The binder, a nanobody, covers a largely helical surface of the ImmA/IrrE family metallo-endopeptidase from Listeria monocytogenes. Glutamates lie there beside leucines, a histidine and a phenylalanine, and neighbouring loops add further polar and nonpolar side chains. All structures and binding outcomes described here come from computation, not from experiment.

Target sequence: MEMSEYIQQQIKKLVNIHETRNPFIIAKEKRILVLKEDLGEVYGYYNRVNRIKMIHLNNRFPEERQLFTCAHELCHALIHHDENTPQLSKQTIVSEWKVEKEANYFATQLLIDESHLEHYIDTIDKIISFYGLPEEMKKYL

Starting nanobody sequence: EVQLVESGGGLVQAGESLRLSCAASGSISLIIAMGWYRQPPGKQREGVAAIFGRDDTNYAESVKGRFAISKANAKNTVYLQMNSLRPEDTAVYYCKVDLMFEQYWGQGTQVTVSS

Predicted starting complex, target first:
Amino acid sequence: MEMSEYIQQQIKKLVNIHETRNPFIIAKEKRILVLKEDLGEVYGYYNRVNRIKMIHLNNRFPEERQLFTCAHELCHALIHHDENTPQLSKQTIVSEWKVEKEANYFATQLLIDESHLEHYIDTIDKIISFYGLPEEMKKYL
Amino acid sequence: EVQLVESGGGLVQAGESLRLSCAASGSISLIIAMGWYRQPPGKQREGVAAIFGRDDTNYAESVKGRFAISKANAKNTVYLQMNSLRPEDTAVYYCKVDLMFEQYWGQGTQVTVSS
């Protein structure tokens, strides 16, 4: 099964179960703690302590970046939970490692709910702008 | 909960201008987009203009060059400047605000353009 097909199937299951694309709500319903703190230049990361899954978000960044980071780390929490995953940052957001590419694809596909179509937005640049996604996510559209 | 109040509609002659405004109030989280829609008599509602991101805009082809959308972030207010109005611009104009995962609509304001 191709990476994109597998990730899309996982998103479809999550949206069906949780009736939302909001990664904060999905995390809460999956009993994943979401912590907001000052992480310097790091956008966020996932870890697990005593079997408790945790997503850490940097409160120094705008809300739209925290939202994307939450969706990215949610992929680690749900799909990569037994793997060592890197911290997300300006440097690692372009990583070619499989788990990071999957997490970027997951976050982008989860957050794009097609509401931009009601505004006749159909260019990649405008879609990225509409959803507040990092510019690096253009390649996943 | 978010409330939208539209104003500025009315009756004008073809070729004249109107400026619509829409103020958002209440429990406002992250606004991702603000826009205008219209419903002409006997027709379905259609998109007119949107503003999003860092002042990116999108317009329906029928209004490009005549209408301009803008915003005042400090007031959570969006404006639609409508120039060179035509009788086919006659419609109820609705404000829409997109929050992340939520959307809100105004009550509508009537714009009537006579020939």

Residues are numbered sequentially along each chain, not by an antibody scheme. Mutations are always in the binder, and each step is compared with the parent, the best design up to that point.

Step 1 is I31L+I32Q+A50S. In CDR1, I31 has no stable partner and I32 rests on target F130, while A50 in CDR2 lies against target H119. The variant is predicted to bind better and becomes the parent. L31 remains free of steady contacts, Q32 keeps the packing on F130, and S50 adds a hydrogen bond to H119. Binder Y37 gives up its bond to H119 and shifts from the backbone of target E118 to its side chain. A small hydroxyl plausibly suits the histidine, although the three mutations cannot be credited separately.

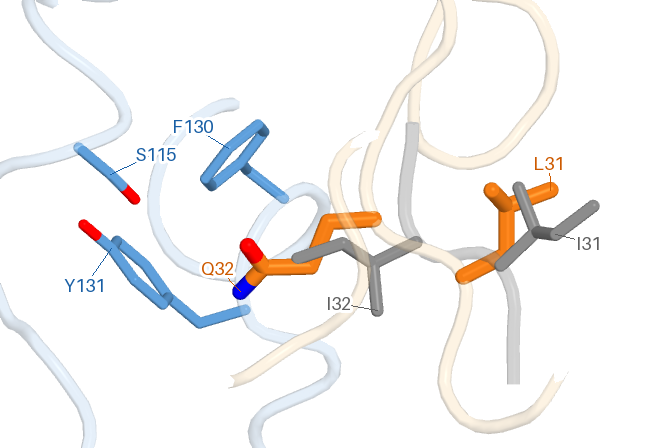
I32Q and I31L are shown with target S115, F130 and Y131, with old side chains in gray, new ones in orange and target residues in blue. Throughout, dashed lines are the polar contacts of just the one model drawn; a bond that most other predictions lack is treated as absent in the text.

Step 2, F52P+D56G, alters CDR2, where F52 spreads across target I121, K126 and F130, and D56 only grazes K126. Predicted binding is essentially unchanged, and the parent stays. P52 still meets I121 and F130, while G56 makes no lasting contact. The full aromatic ring therefore seems dispensable at position 52.

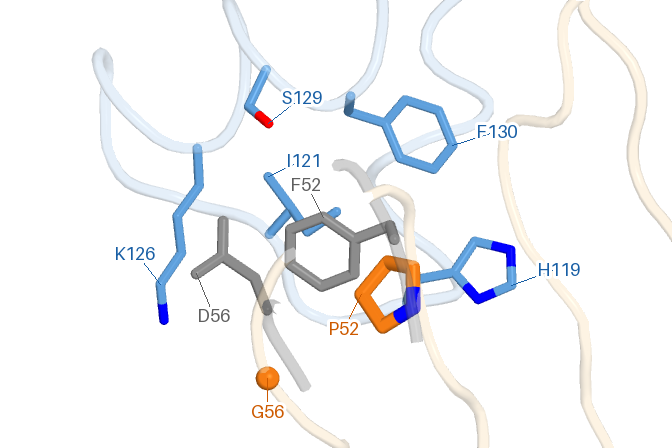
F52P and D56G are shown with target H119, I121, K126, S129 and F130.

Step 3 combines L30D+M100I. L30 in CDR1 lies against target E63, E64 and L67, and M100 in CDR3 touches target L67 and Y131. This pair is predicted to bind far worse and is discarded. D30 only brushes E63, and I100 keeps L67 but loses Y131. Exchanging a leucine for a carboxylate beside two glutamates probably costs packing and adds repulsion, though M100I may contribute.

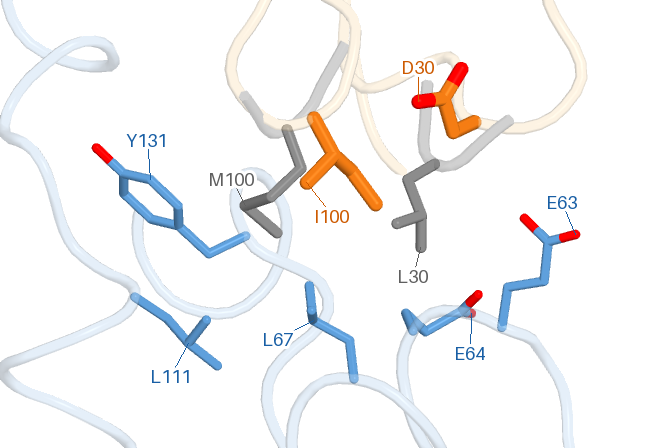
M100I and L30D are shown with target E63, E64, L67, L111 and Y131.

Step 4, F52T+M100Q, replaces the ring on target I121, K126 and F130 and the methionine on target L67 and Y131. The result, predicted to bind better, is carried forward. T52 retains I121 and F130, while Q100 still packs against L67 and forms a hydrogen bond to the backbone of target L111. Binder Q32 also gains a bond to target S115. Glutamine offers roughly the reach of methionine with a polar tip, which may explain the gain, but its effect is not separated from that of T52.

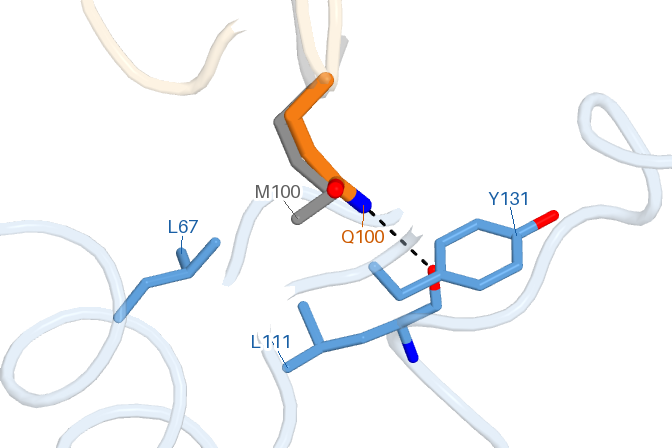
M100Q is shown with target L67, L111 and Y131.

In step 5, A33R+R54Y changes a CDR1 alanine touching target H119 and a CDR2 arginine touching target S129. The variant is predicted to bind far worse, so the parent stands. No reliable bound arrangement emerges, leaving no new contacts to interpret. One possibility is that arginine cannot fit where a methyl group meets the histidine.

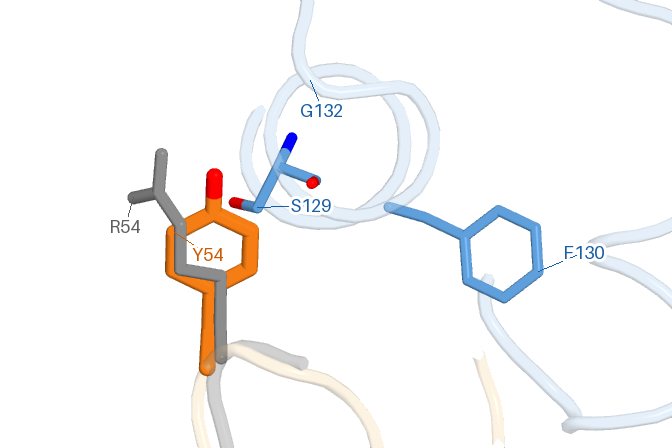
R54Y is laid onto the parent's pose, with target S129, F130 and G132.

Step 6 makes the single mutation L30A, shortening the side chain that contacts target E63, E64 and L67. It is predicted to bind far worse and is dropped. A30 scarcely reaches E63, and other contacts shift: binder Q32 loses target S115 and binder T52 loses target I121, although binder R54 gains a salt bridge to E64. The leucine appears to seat CDR1 on this helix, probably by covering L67 and the nonpolar stems of the glutamates. Its loss could also account for step 3.

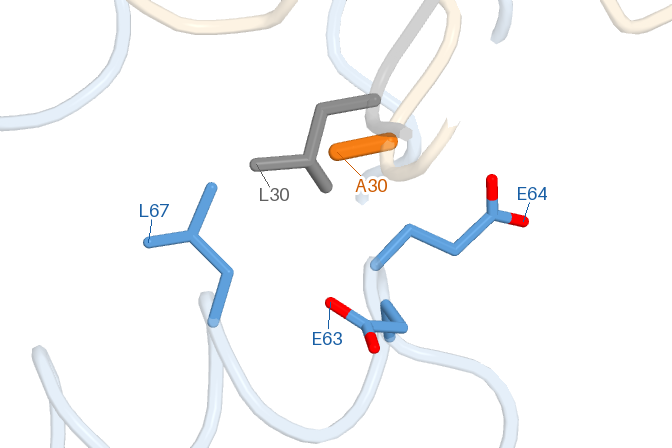
L30A is shown with target E63, E64 and L67.

Step 7 is S50G+N58Q+F101W. S50 hydrogen-bonds to target H119, N58 in CDR2 rests on target Y120, and F101 in CDR3 covers target R21, N22 and L67. Predicted to bind far worse, the combination is not kept. G50 loses the histidine, whereas Q58 adds contact with it and W101 extends to target P23 and L111. Binder Y37 also loses its bond to target E118. The missing hydrogen bonds may outweigh the extra packing, or the larger side chains may fit poorly.

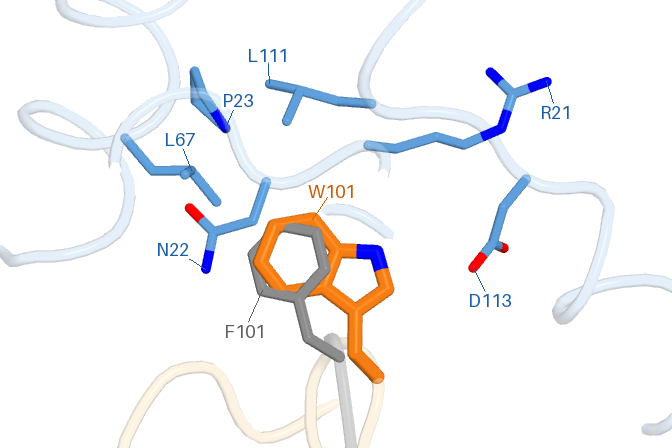
F101W is shown with target R21, N22, P23, L67, L111 and D113.

Step 8, S29D+N58G, replaces a CDR1 serine hydrogen-bonded to target E63 and the asparagine on target Y120. The variant is predicted to bind about as well as the parent, which is retained. D29 packs against E63 despite their like charges, and G58 hardly reaches Y120, which binder S50 now contacts. Both positions seem tolerant, unless opposing effects cancel.

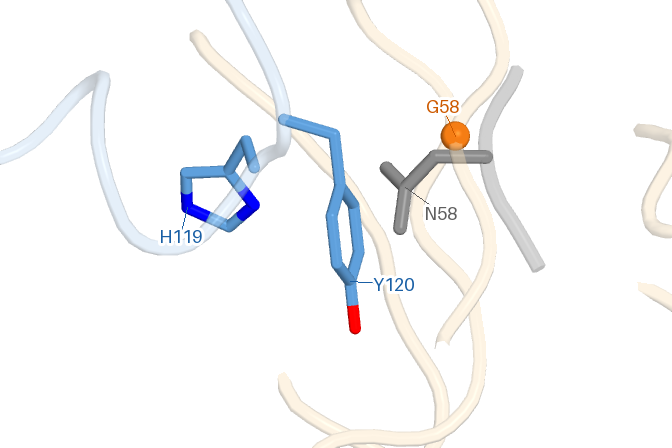
N58G is shown with target H119 and Y120.

Step 9 introduces D56T where the aspartate now leans on target I121 and K126. This design is predicted to bind worse and is set aside. T56 only skims both residues, and binder T52 loses I121. A carboxylate may suit the nearby lysine, but glycine is tolerated alongside P52 in step 2, so the cost may instead reflect threonine's branched shape or the different neighbour at position 52.

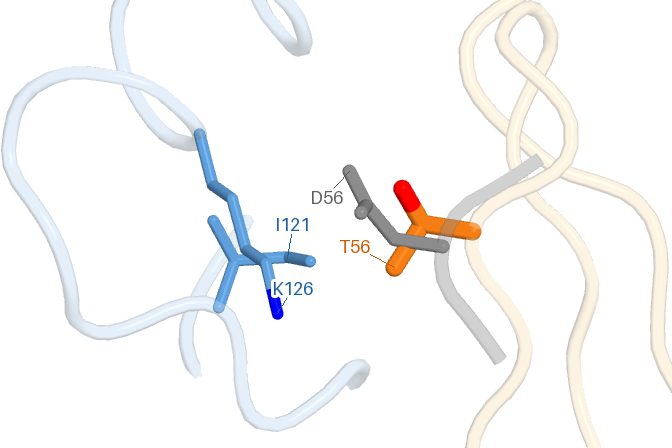
D56T is shown with target I121 and K126.

Step 10 is L30S+S50I+D98E. L30 covers target E63, E64 and L67, while S50 and the CDR3 residue D98 both hydrogen-bond to target H119, with D98 also near target E118. Together the mutations give a design predicted to bind far worse, and none is kept. S30 makes only a backbone hydrogen bond to E63, I50 touches H119 without bonding to it, and E98 keeps the aspartate's contacts while packing against H119. In light of step 6, losing the leucine is probably enough to explain the result.

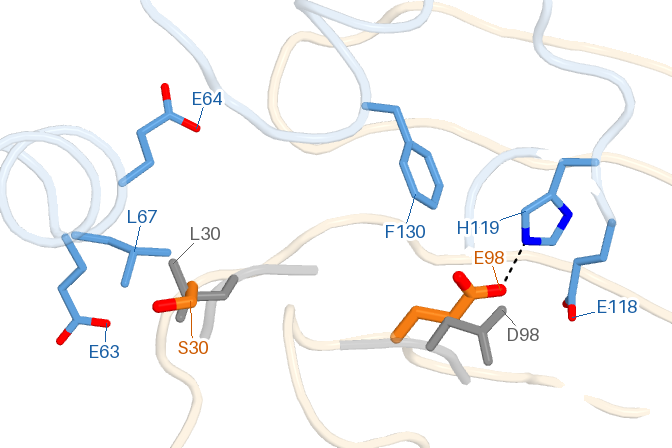
D98E and L30S are shown with target E63, E64, L67, E118, H119 and F130.

Step 11, G53K, adds a side chain at a CDR2 position that has no steady contact with the target. The mutant is predicted to bind better and takes over as parent. K53 forms a salt bridge with target E64, with no other contacts changing. The long, positive side chain most likely helps by reaching the acidic patch while leaving the existing packing intact.

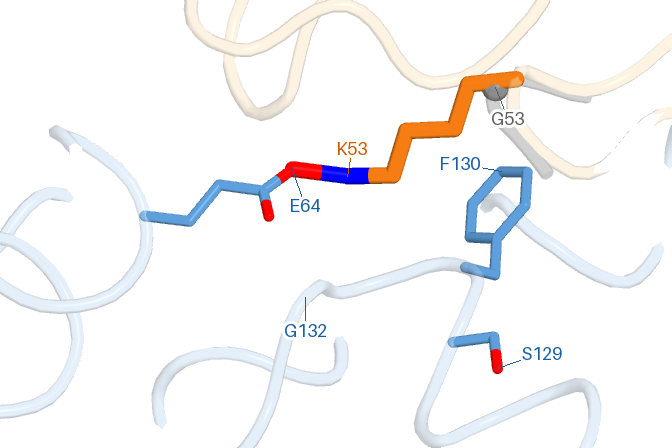
G53K is shown with target E64, S129, F130 and G132.

In step 12, I28L+D98T changes a CDR1 residue with no stable partner and the aspartate that bonds to target H119 near target E118. The parent remains, as the variant is predicted to bind worse. L28 still has no partner, T98 keeps the bond to H119 without the like charge beside E118, and binder T52 loses target I121. Removing an apparent repulsion brings no net benefit here, and the contacts do not clearly explain why.

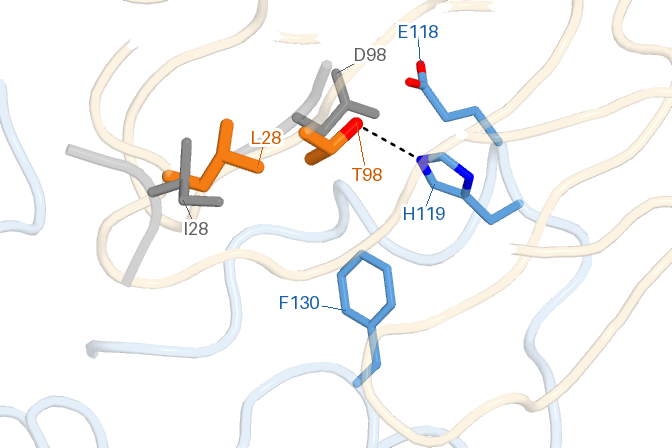
D98T and I28L are shown with target E118, H119 and F130.

Step 13, T52Q, lengthens the side chain that sits on target I121 and F130. This variant is predicted to bind far worse and is rejected. Q52 touches the same two residues, but binder D56 loses its packing on target I121 and K126. Size alone is an unlikely cause, since phenylalanine occupies this position in earlier parents. A flexible polar amide may suit the nonpolar patch poorly and disturb the adjoining loop.

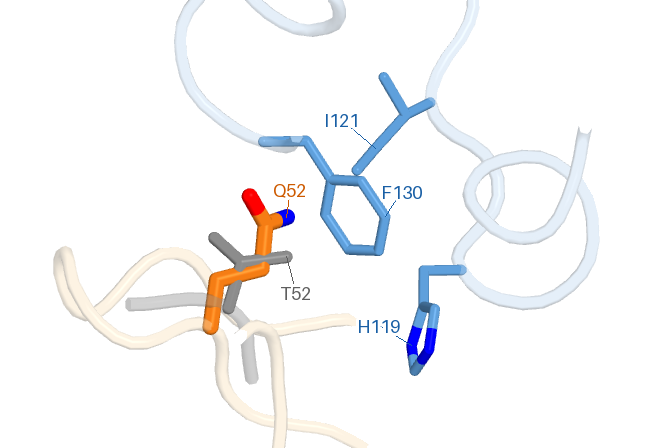
T52Q is shown with target H119, I121 and F130.

Step 14 is K96S, at a CDR3 lysine that forms a salt bridge with target E118. With serine, the nanobody is predicted to bind worse, so the lysine stays. S96 has no persistent target contact and the rest of the interface is unchanged, which points to the lost charge pair as the cause.

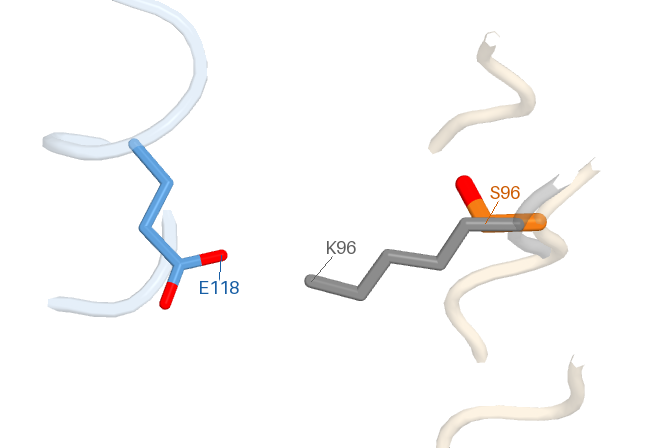
K96S is shown with target E118.

Step 15 combines L31F+T52V+F101Y. L31 lightly touches target E64, T52 sits on target I121 and F130, and F101 covers target R21, N22 and L67. The triple mutant is predicted to bind far worse and is not adopted. F31 and Y101 keep the same partners, and V52 adds target H119. However, binder D56 loses I121 and its salt bridge to target K126, and binder N58 loses target Y120. A disturbed CDR2 is a plausible cause, but no single mutation can be blamed.

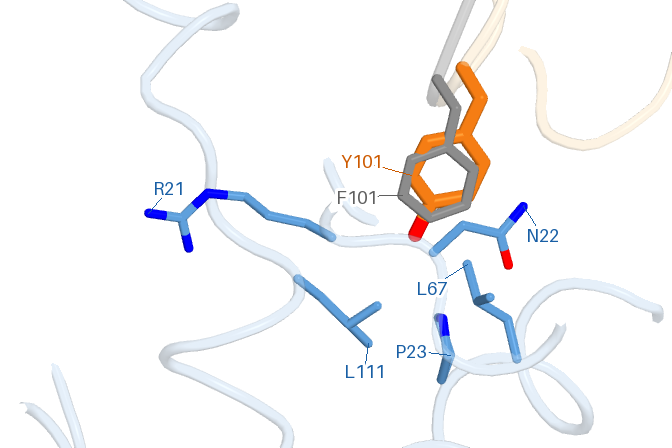
F101Y is shown with target R21, N22, P23, L67 and L111.

The best design overall is the one from step 11, which carries I31L+I32Q+A50S+F52T+K53's parent mutation G53K+M100Q, accumulated in steps 1, 4 and 11. It is predicted to bind far better than the starting nanobody, and its interface is modelled with confidence.

Final nanobody sequence: EVQLVESGGGLVQAGESLRLSCAASGSISLLQAMGWYRQPPGKQREGVASITKRDDTNYAESVKGRFAISKANAKNTVYLQMNSLRPEDTAVYYCKVDLQFEQYWGQGTQVTVSS

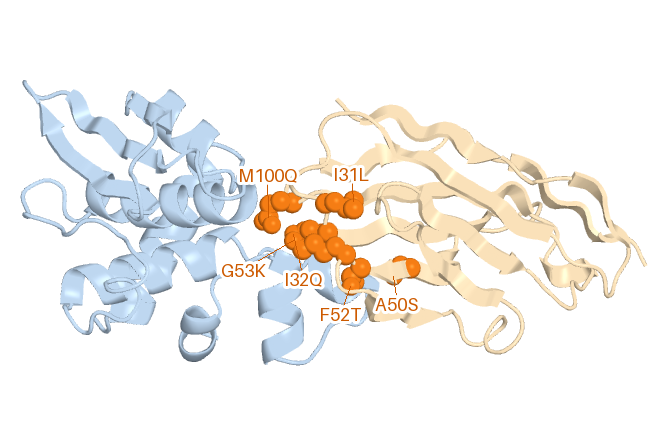
The whole final complex is shown with the target in pale blue, the binder in pale orange and the side chains that differ from the start as orange spheres.

Against this target, the predictions favor nonpolar packing flanked by complementary charges. The clearest evidence, from single mutations, supports binder L30 on target E63, E64 and L67, and binder K53 and K96 paired with target E64 and E118, respectively. It also supports threonine over glutamine at binder position 52, on target I121 and F130, and aspartate over threonine at position 56, beside target K126.

Combined mutations suggest, less firmly, a small hydroxyl at binder position 50 for target H119, and glutamines at 32 and 100 that pack while bonding to target S115 and the L111 backbone. The favored binder also retains A33 and D98 beside target H119, and F101 on target R21, N22 and L67, whereas its positions 29 and 58 appear more permissive. The predictions argue against shortening L30, removing either lysine, or placing a long polar side chain at 52, and more tentatively against crowding target H119 with bulky residues at binder positions 33 or 50.